Engineer: The target is UPF0033 domain-containing protein: MVEGKDATHLLDVLGFFCPVPVVEAKQALSNMEIGSVLQVLASDPETLHDIPLMIGRTPHELLSVQSNQGEYTFLIEVRRDA

The starting antibody Fv, numbered sequentially along each chain, is: VH: QVQLQESGPGLVKPSETLSLTCTVSGFSLDIGLLHWVRQAPGKGLEWLGVIWTDGPAYYNTPFTSRLTISVDTSKNQFSLKLSSVTAADTAVYYCARREFGQGPHWGQGTLVTVSS VL: EIVLTQSPDFQSVTPKEKVTITCRASQSVYRKLHWYQQKPDQSPKLLIKHATELESGIPSRFSGSGSGTDFTLTINSLEAEDAATYYCQQFNYDTSTFGQGTKLEIK

The two are predicted to dock like this:
Amino acid sequence: MVEGKDATHLLDVLGFFCPVPVVEAKQALSNMEIGSVLQVLASDPETLHDIPLMIGRTPHELLSVQSNQGEYTFLIEVRRDA
Amino acid sequence: QVQLQESGPGLVKPSETLSLTCTVSGFSLDIGLLHWVRQAPGKGLEWLGVIWTDGPAYYNTPFTSRLTISVDTSKNQFSLKLSSVTAADTAVYYCARREFGQGPHWGQGTLVTVSS
Amino acid sequence: EIVLTQSPDFQSVTPKEKVTITCRASQSVYRKLHWYQQKPDQSPKLLIKHATELESGIPSRFSGSGSGTDFTLTINSLEAEDAATYYCQQFNYDTSTFGQGTKLEIK
């Protein structure tokens, strides 16, 4: 991964389909400390829309989305309301 | 380095369809967002919509019945079609690509005039 | 639907003064708010991302603050080149809106 922050947590949901990747990502984020970074590994193409839509309704920030041969990597930073 | 260029006719007749193309050059493994924004002369910025590199588009509510945003990944081209135009659609049209974690890169814009 | 309201619409300012522009959202946008500068006949230029983060290459006299519904762009010591129109933008991954703009002119 080449970005400004390294992942602190990993969620491997390769091979799972909607809604599992989004539900698991939301649950993982709720248990993490502010400033932590969740790496989500997914293969369901619906995650390209569902994960960003979920993040858009939270304080959290999507740092990157990468695609490599049908595998998607999301980096999500945990943030809270000010 | 990603570069963006809007193209299309500068003049469109009322009631016709405005069609623009945004050509993206460069290479990226990252999935990105392409926005369309316009600005009428002397007015503010108006967001039209966004499309993801892999397909879904989301539109600003006033435009949902008239606006289509699409992508042709084989040509690295994003398209905007706005039907049933009037003089109120005269504007500079921008495409802008957003990479996650960074600010968007804007094209130079292209003026479209709607006039008889 | 999220509406962004900027204040003021227009301000005439003297160089070296501190300038404050506000943006109020009709509902919480968290920190998903960005600030742009636009000079005549130019594309918008990103100044501040995620409410408080200065974009690379932007002078440090620019700063942003706020979260939720109330946001501020500050220019700590105005320079003549800062005469422009400034916009706030809320961005959600499926929607976005712009404020109506604030025009700054030099006295």

Analyst: All structures and binding effects here are predicted, not measured.

Engineer: With H: and L: marking the binder's heavy and light chains, and target residues unprefixed, take L:Y30S with L:K32L. L:Tyr30 lies against Arg57, Thr58, Pro59 and Asp81 and hydrogen-bonds to Arg57's backbone. L:Lys32 touches Gly56 and bonds to the backbone of Thr58 and His60. Is predicted binding increased, decreased or unchanged?

Analyst: Greatly decreased, with no reliable bound structure. Leucine cannot make lysine's hydrogen bonds and serine lacks the ring, so either could be responsible.

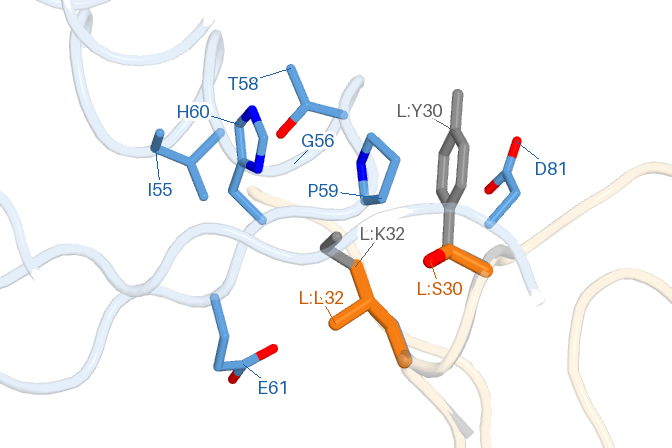
L:K32L and L:Y30S overlaid on the earlier pose near Thr58, Pro59 and His60, with old side chains gray, new ones orange and target residues blue. Here and below, any dashes link polar atoms that lie close in one sampled model; the text goes by what most predictions agree on, which may be fewer bonds.

Engineer: H:Phe100 covers the strand from Leu62 to Val65. What is your verdict on H:F100I with L:K32V, replacing the backbone-binding lysine?

Analyst: Unfavourable; predicted binding falls sharply, and the pose is uncertain. Lost hydrogen bonding may matter, but the mutations cannot be separated.

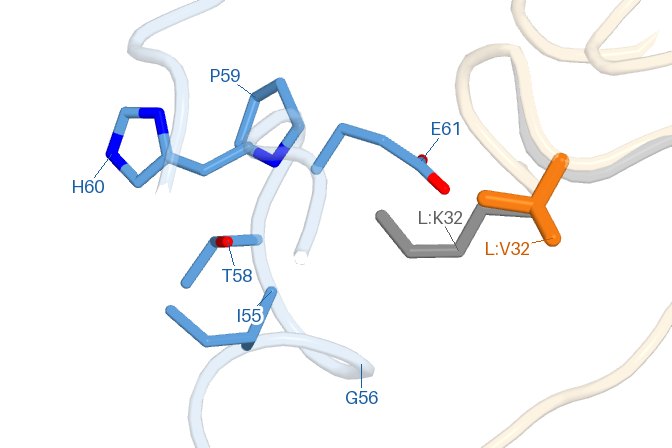
L:K32V overlaid on the earlier pose near Gly56, Thr58 and His60.

Engineer: L:Tyr93 touches Pro52, Ile55, Gly56 and Leu62, bonding to Leu62's backbone. Characterise L:Y93F together with L:Y30N, beside Pro59.

Analyst: Impaired binding is predicted. L:Asn30 reaches only Thr58 and Pro59, while L:Phe93 loses Ile55 and the hydrogen bond. The H:Arg98 salt bridge to Glu61 also goes. New heavy-chain contacts with His49 and Leu53 apparently cannot compensate.

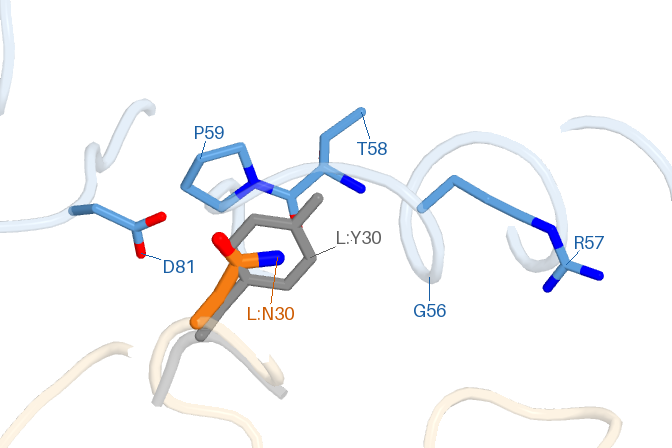
L:Y30N beside Arg57, Thr58 and Pro59.

Engineer: L:Asn92 bonds to Gly56's backbone, and L:Lys32 also touches that glycine. Is L:K32R with L:N92S a stronger binder than the baseline?

Analyst: No, about equivalent in the predictions. L:Arg32 keeps lysine's bonds and adds Gly56's backbone, while L:Ser92 only grazes Gly56. Gain and loss may cancel.

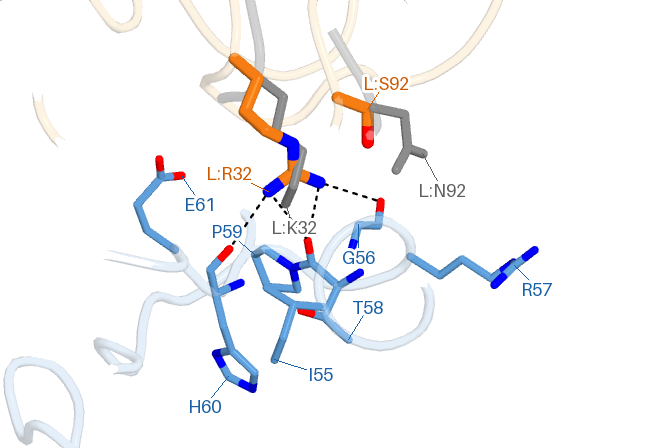
L:K32R and L:N92S around Gly56, Thr58 and His60.

Engineer: Does H:F100V with L:K32I, replacing the ring on the strand and the lysine at Thr58 and His60, weaken or strengthen association?

Analyst: It greatly weakens modelled association, leaving no dependable pose. Again, a hydrophobic replacement for L:Lys32 is a suspect, though not isolated.

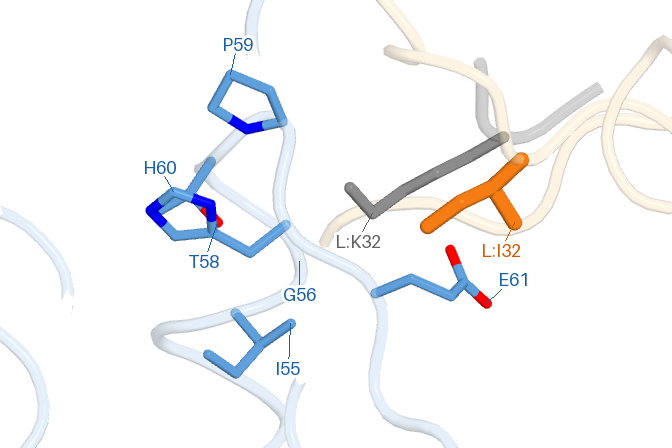
L:K32I overlaid on the earlier pose near Thr58 and His60.

Engineer: H:Asp54 brushes Leu48, and L:Phe91 has no stable contact. How would you classify H:D54E with L:F91Y?

Analyst: Predicted binding increases, making this the baseline. L:Tyr91 hydrogen-bonds to Glu61, while H:Glu54 only skims Leu48 and Ser67. The added hydroxyl is a plausible contributor, but neither mutation appears alone.

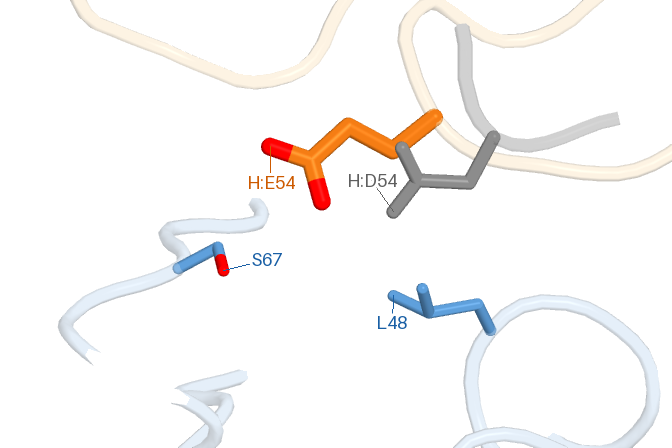
H:D54E near Leu48 and Ser67.

Engineer: What verdict does L:Y30W get, enlarging the ring against Arg57 through Pro59 and Asp81?

Analyst: Neutral; computed binding is flat. Tryptophan preserves the packing without the Arg57 hydrogen bond, suggesting that bond is dispensable.

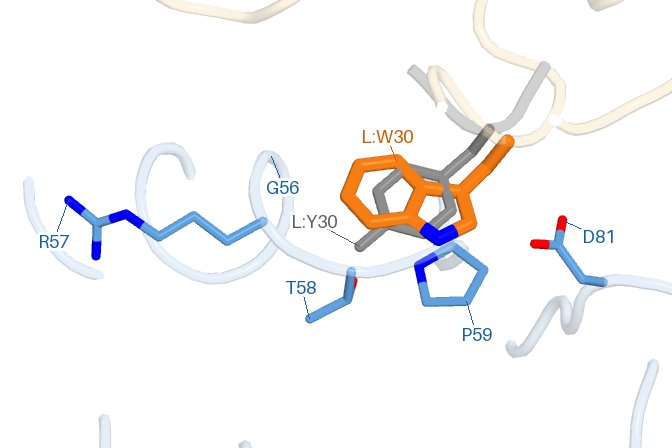
L:Y30W beside Arg57, Pro59 and Asp81.

Engineer: In this baseline, H:Tyr58 bonds to His49 and rests against it and Leu53. Characterise H:Y58W.

Analyst: Essentially unchanged binding is predicted. Tryptophan retains only Leu53, so that contact may suffice.

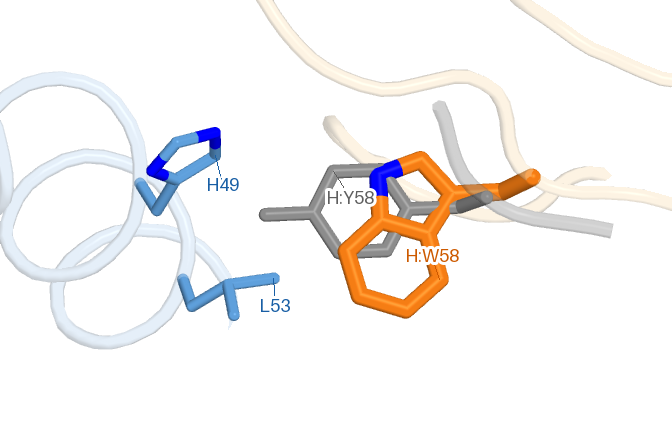
H:Y58W near His49 and Leu53.

Engineer: L:Y30I replaces the ring spanning Arg57 through Pro59 and Asp81, and L:E53P a residue currently without steady contact. Together, do they bind more strongly?

Analyst: No, the variant is predicted to be weaker. L:Ile30 keeps only Thr58 and Pro59, and L:Pro53 stays unengaged. Although H:Glu54 gains a bond to Ser67, reduced packing or proline's constraint on its loop may cost more.

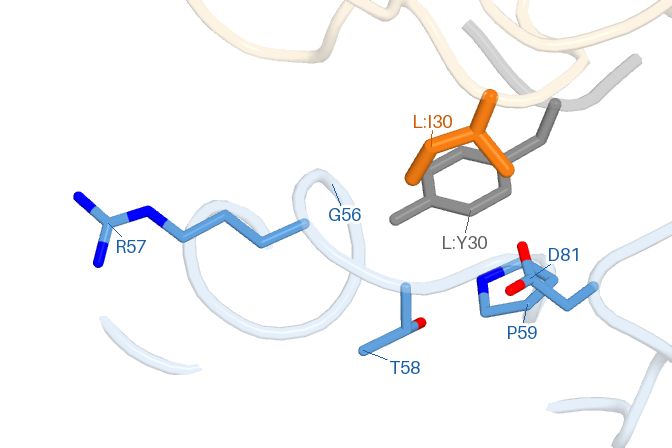
L:Y30I beside Thr58, Pro59 and Asp81.

Engineer: Does H:Y58S, at the His49 and Leu53 contact, weaken or strengthen association?

Analyst: It weakens predicted association. Serine holds neither residue, and L:Asn92 loses its Gly56 bond. Since tryptophan is tolerated, a large ring seems useful here.

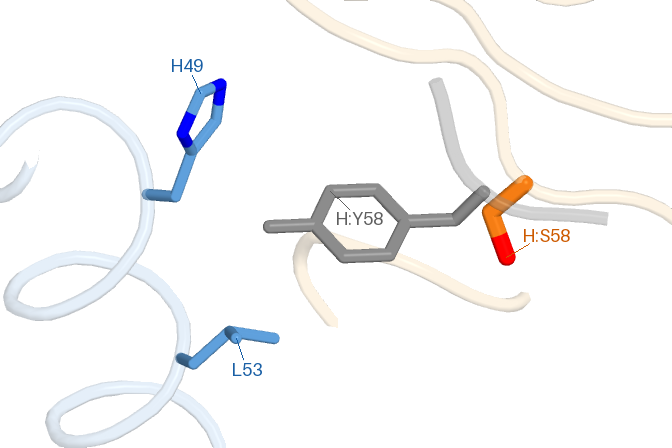
H:Y58S near His49 and Leu53.

Engineer: Classify L:Y30F, which removes the hydroxyl from the tyrosine bonded to Arg57.

Analyst: Expected binding is about unchanged. Phenylalanine keeps the same packing partners, and H:Ile31 picks up Gln66. The aromatic surface appears to be what counts.

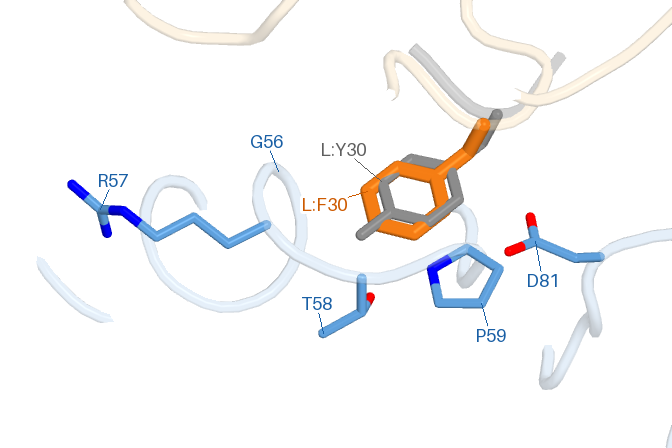
L:Y30F beside Arg57, Pro59 and Asp81.

Engineer: What is the verdict on L:K32S alone, where lysine bonds to Thr58 and His60?

Analyst: Unfavourable; predicted binding drops steeply, with no trustworthy pose. Replacing this lysine can therefore do the damage by itself. Serine is polar, but probably too short to reach those backbone carbonyls.

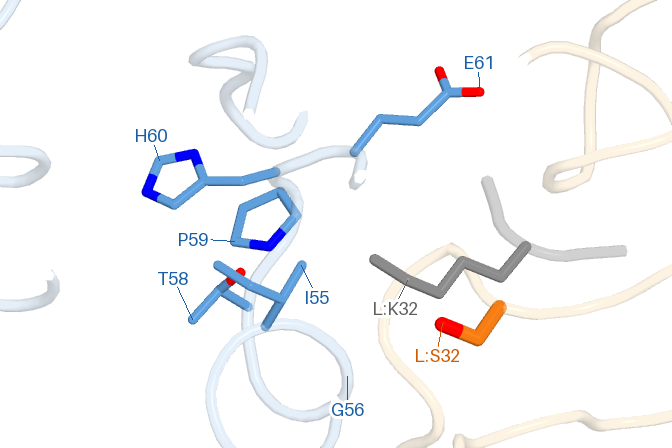
L:K32S near Gly56, Thr58 and His60.

Engineer: L:Tyr93 sits among Pro52, Ile55, Gly56 and Leu62. Is L:Y93R a stronger binder than the baseline?

Analyst: No, far weaker by prediction, and its placement is unresolved. This largely nonpolar patch probably suits a ring better than a flexible, charged side chain.

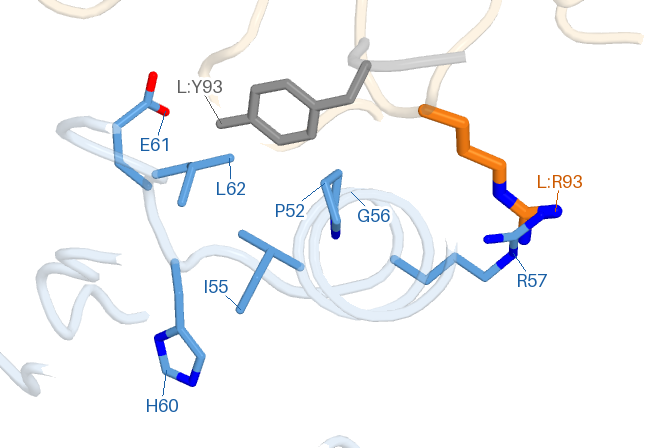
L:Y93R overlaid on the earlier pose near Pro52, Ile55 and Leu62.

Engineer: Does H:F100P, replacing the ring along Leu62 to Val65, weaken or strengthen association?

Analyst: It strengthens modelled association and becomes the baseline. H:Pro100 touches just Leu62 and Ser64, but neighbouring H:Gly101 now makes backbone-to-backbone hydrogen bonds with Leu62 and Leu63. Proline restricts backbone rotation and may shape CDR-H3 to pair with the strand.

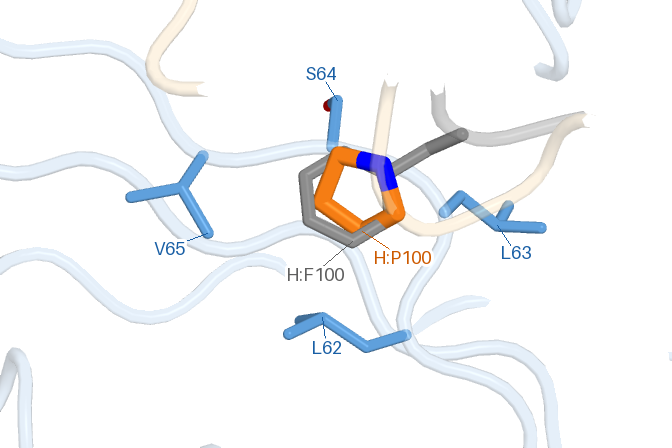
H:F100P along Leu62, Leu63, Ser64 and Val65.

Engineer: H:Trp52 rests on Pro52, while H:Gln102 has no consistent partner. Classify H:W52Y with H:Q102V.

Analyst: Predicted binding is greatly decreased. H:Tyr52 still meets Pro52 and H:Val102 remains unengaged, but H:Gly101 loses its Leu63 bond. The loop may shift, though the contacts hardly explain so large a drop or identify the culprit.

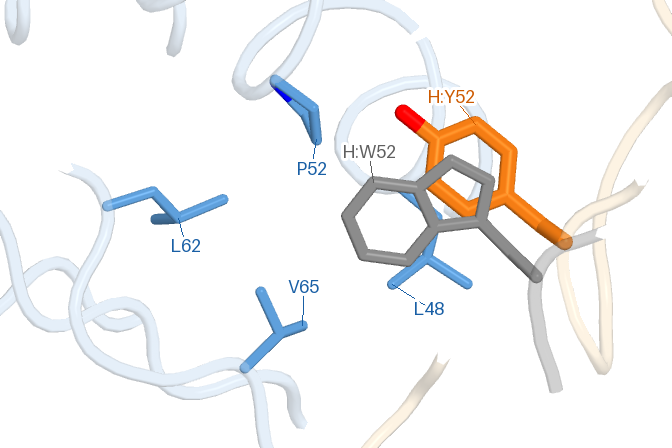
H:W52Y near Leu48, Pro52 and Leu62.

Engineer: Characterise L:K32R on its own, where lysine holds the Thr58 and His60 backbone.

Analyst: Computed binding is about unchanged, so lysine stays. Arginine adds backbone bonds to Ile55 and Gly56, and H:Pro56 meets His49, but L:Tyr91 and L:Tyr93 lose bonds to Glu61. These changes may offset each other.

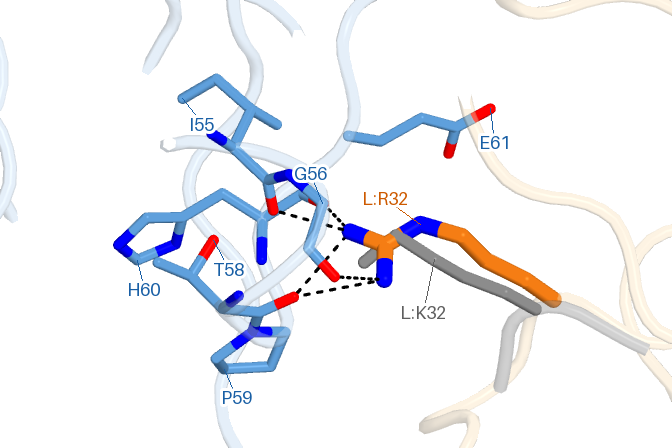
L:K32R near Ile55, Gly56, Thr58 and His60.

Engineer: H:Leu34 makes no lasting target contact. Is H:L34N, paired with L:K32R at that same backbone site, stronger than the baseline?

Analyst: Yes, predicted binding is stronger, and both are kept. Arginine's gains and the Glu61 losses recur, H:Ile31 loses a backbone bond to Val65, and H:Asn34 has no steady target partner. Since L:K32R alone is neutral, H:L34N seems to help, by itself or with arginine. The contacts do not show how.

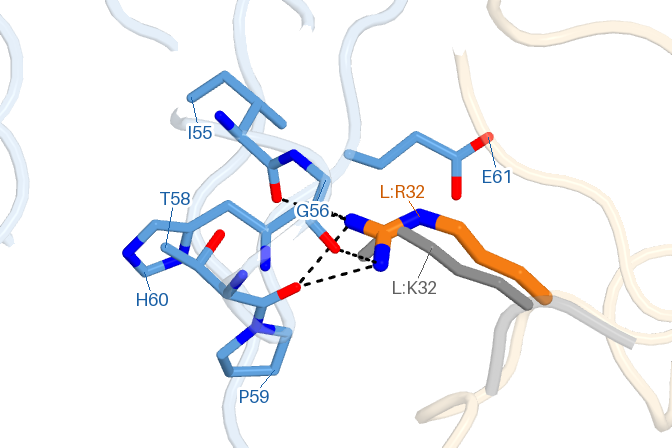
L:K32R beside Ile55, Gly56, His60 and Glu61.

Engineer: Which design is best overall?

Analyst: The one carrying H:L34N, H:D54E, H:F100P, L:K32R and L:F91Y, with a confident interface and far better predicted binding than the start: VH: QVQLQESGPGLVKPSETLSLTCTVSGFSLDIGLNHWVRQAPGKGLEWLGVIWTEGPAYYNTPFTSRLTISVDTSKNQFSLKLSSVTAADTAVYYCARREPGQGPHWGQGTLVTVSS VL: EIVLTQSPDFQSVTPKEKVTITCRASQSVYRRLHWYQQKPDQSPKLLIKHATELESGIPSRFSGSGSGTDFTLTINSLEAEDAATYYCQQYNYDTSTFGQGTKLEIK

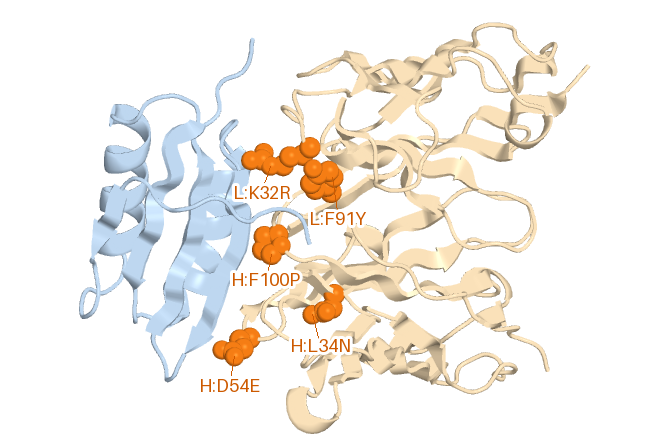
The final complex, with the target pale blue, the binder pale orange and side chains differing from the start as orange spheres.

Engineer: What does this target want from a binder?

Analyst: The predictions favour hydrogen bonds to its backbone, flanked by aromatic packing. L:32 needs a long, positive donor, lysine or arginine, for the carbonyls around the helix end. L:30 prefers a ring against Pro59, whether tyrosine, phenylalanine or tryptophan. L:93 suits tyrosine, which both packs between helix and strand and bonds to Leu62. Proline at H:100 is favoured, with H:Gly101 pairing along that strand.

They also favour an aromatic at H:58, although it is not among the final contacts, and keeping H:Glu54 with L:Tyr91 and H:Asn34 with L:Arg32. They argue against short or hydrophobic residues at L:32, arginine at L:93 and serine at H:58. Nonaromatic residues at L:30, and replacing H:Trp52 and H:Gln102, also look risky, though that evidence comes only from paired mutations.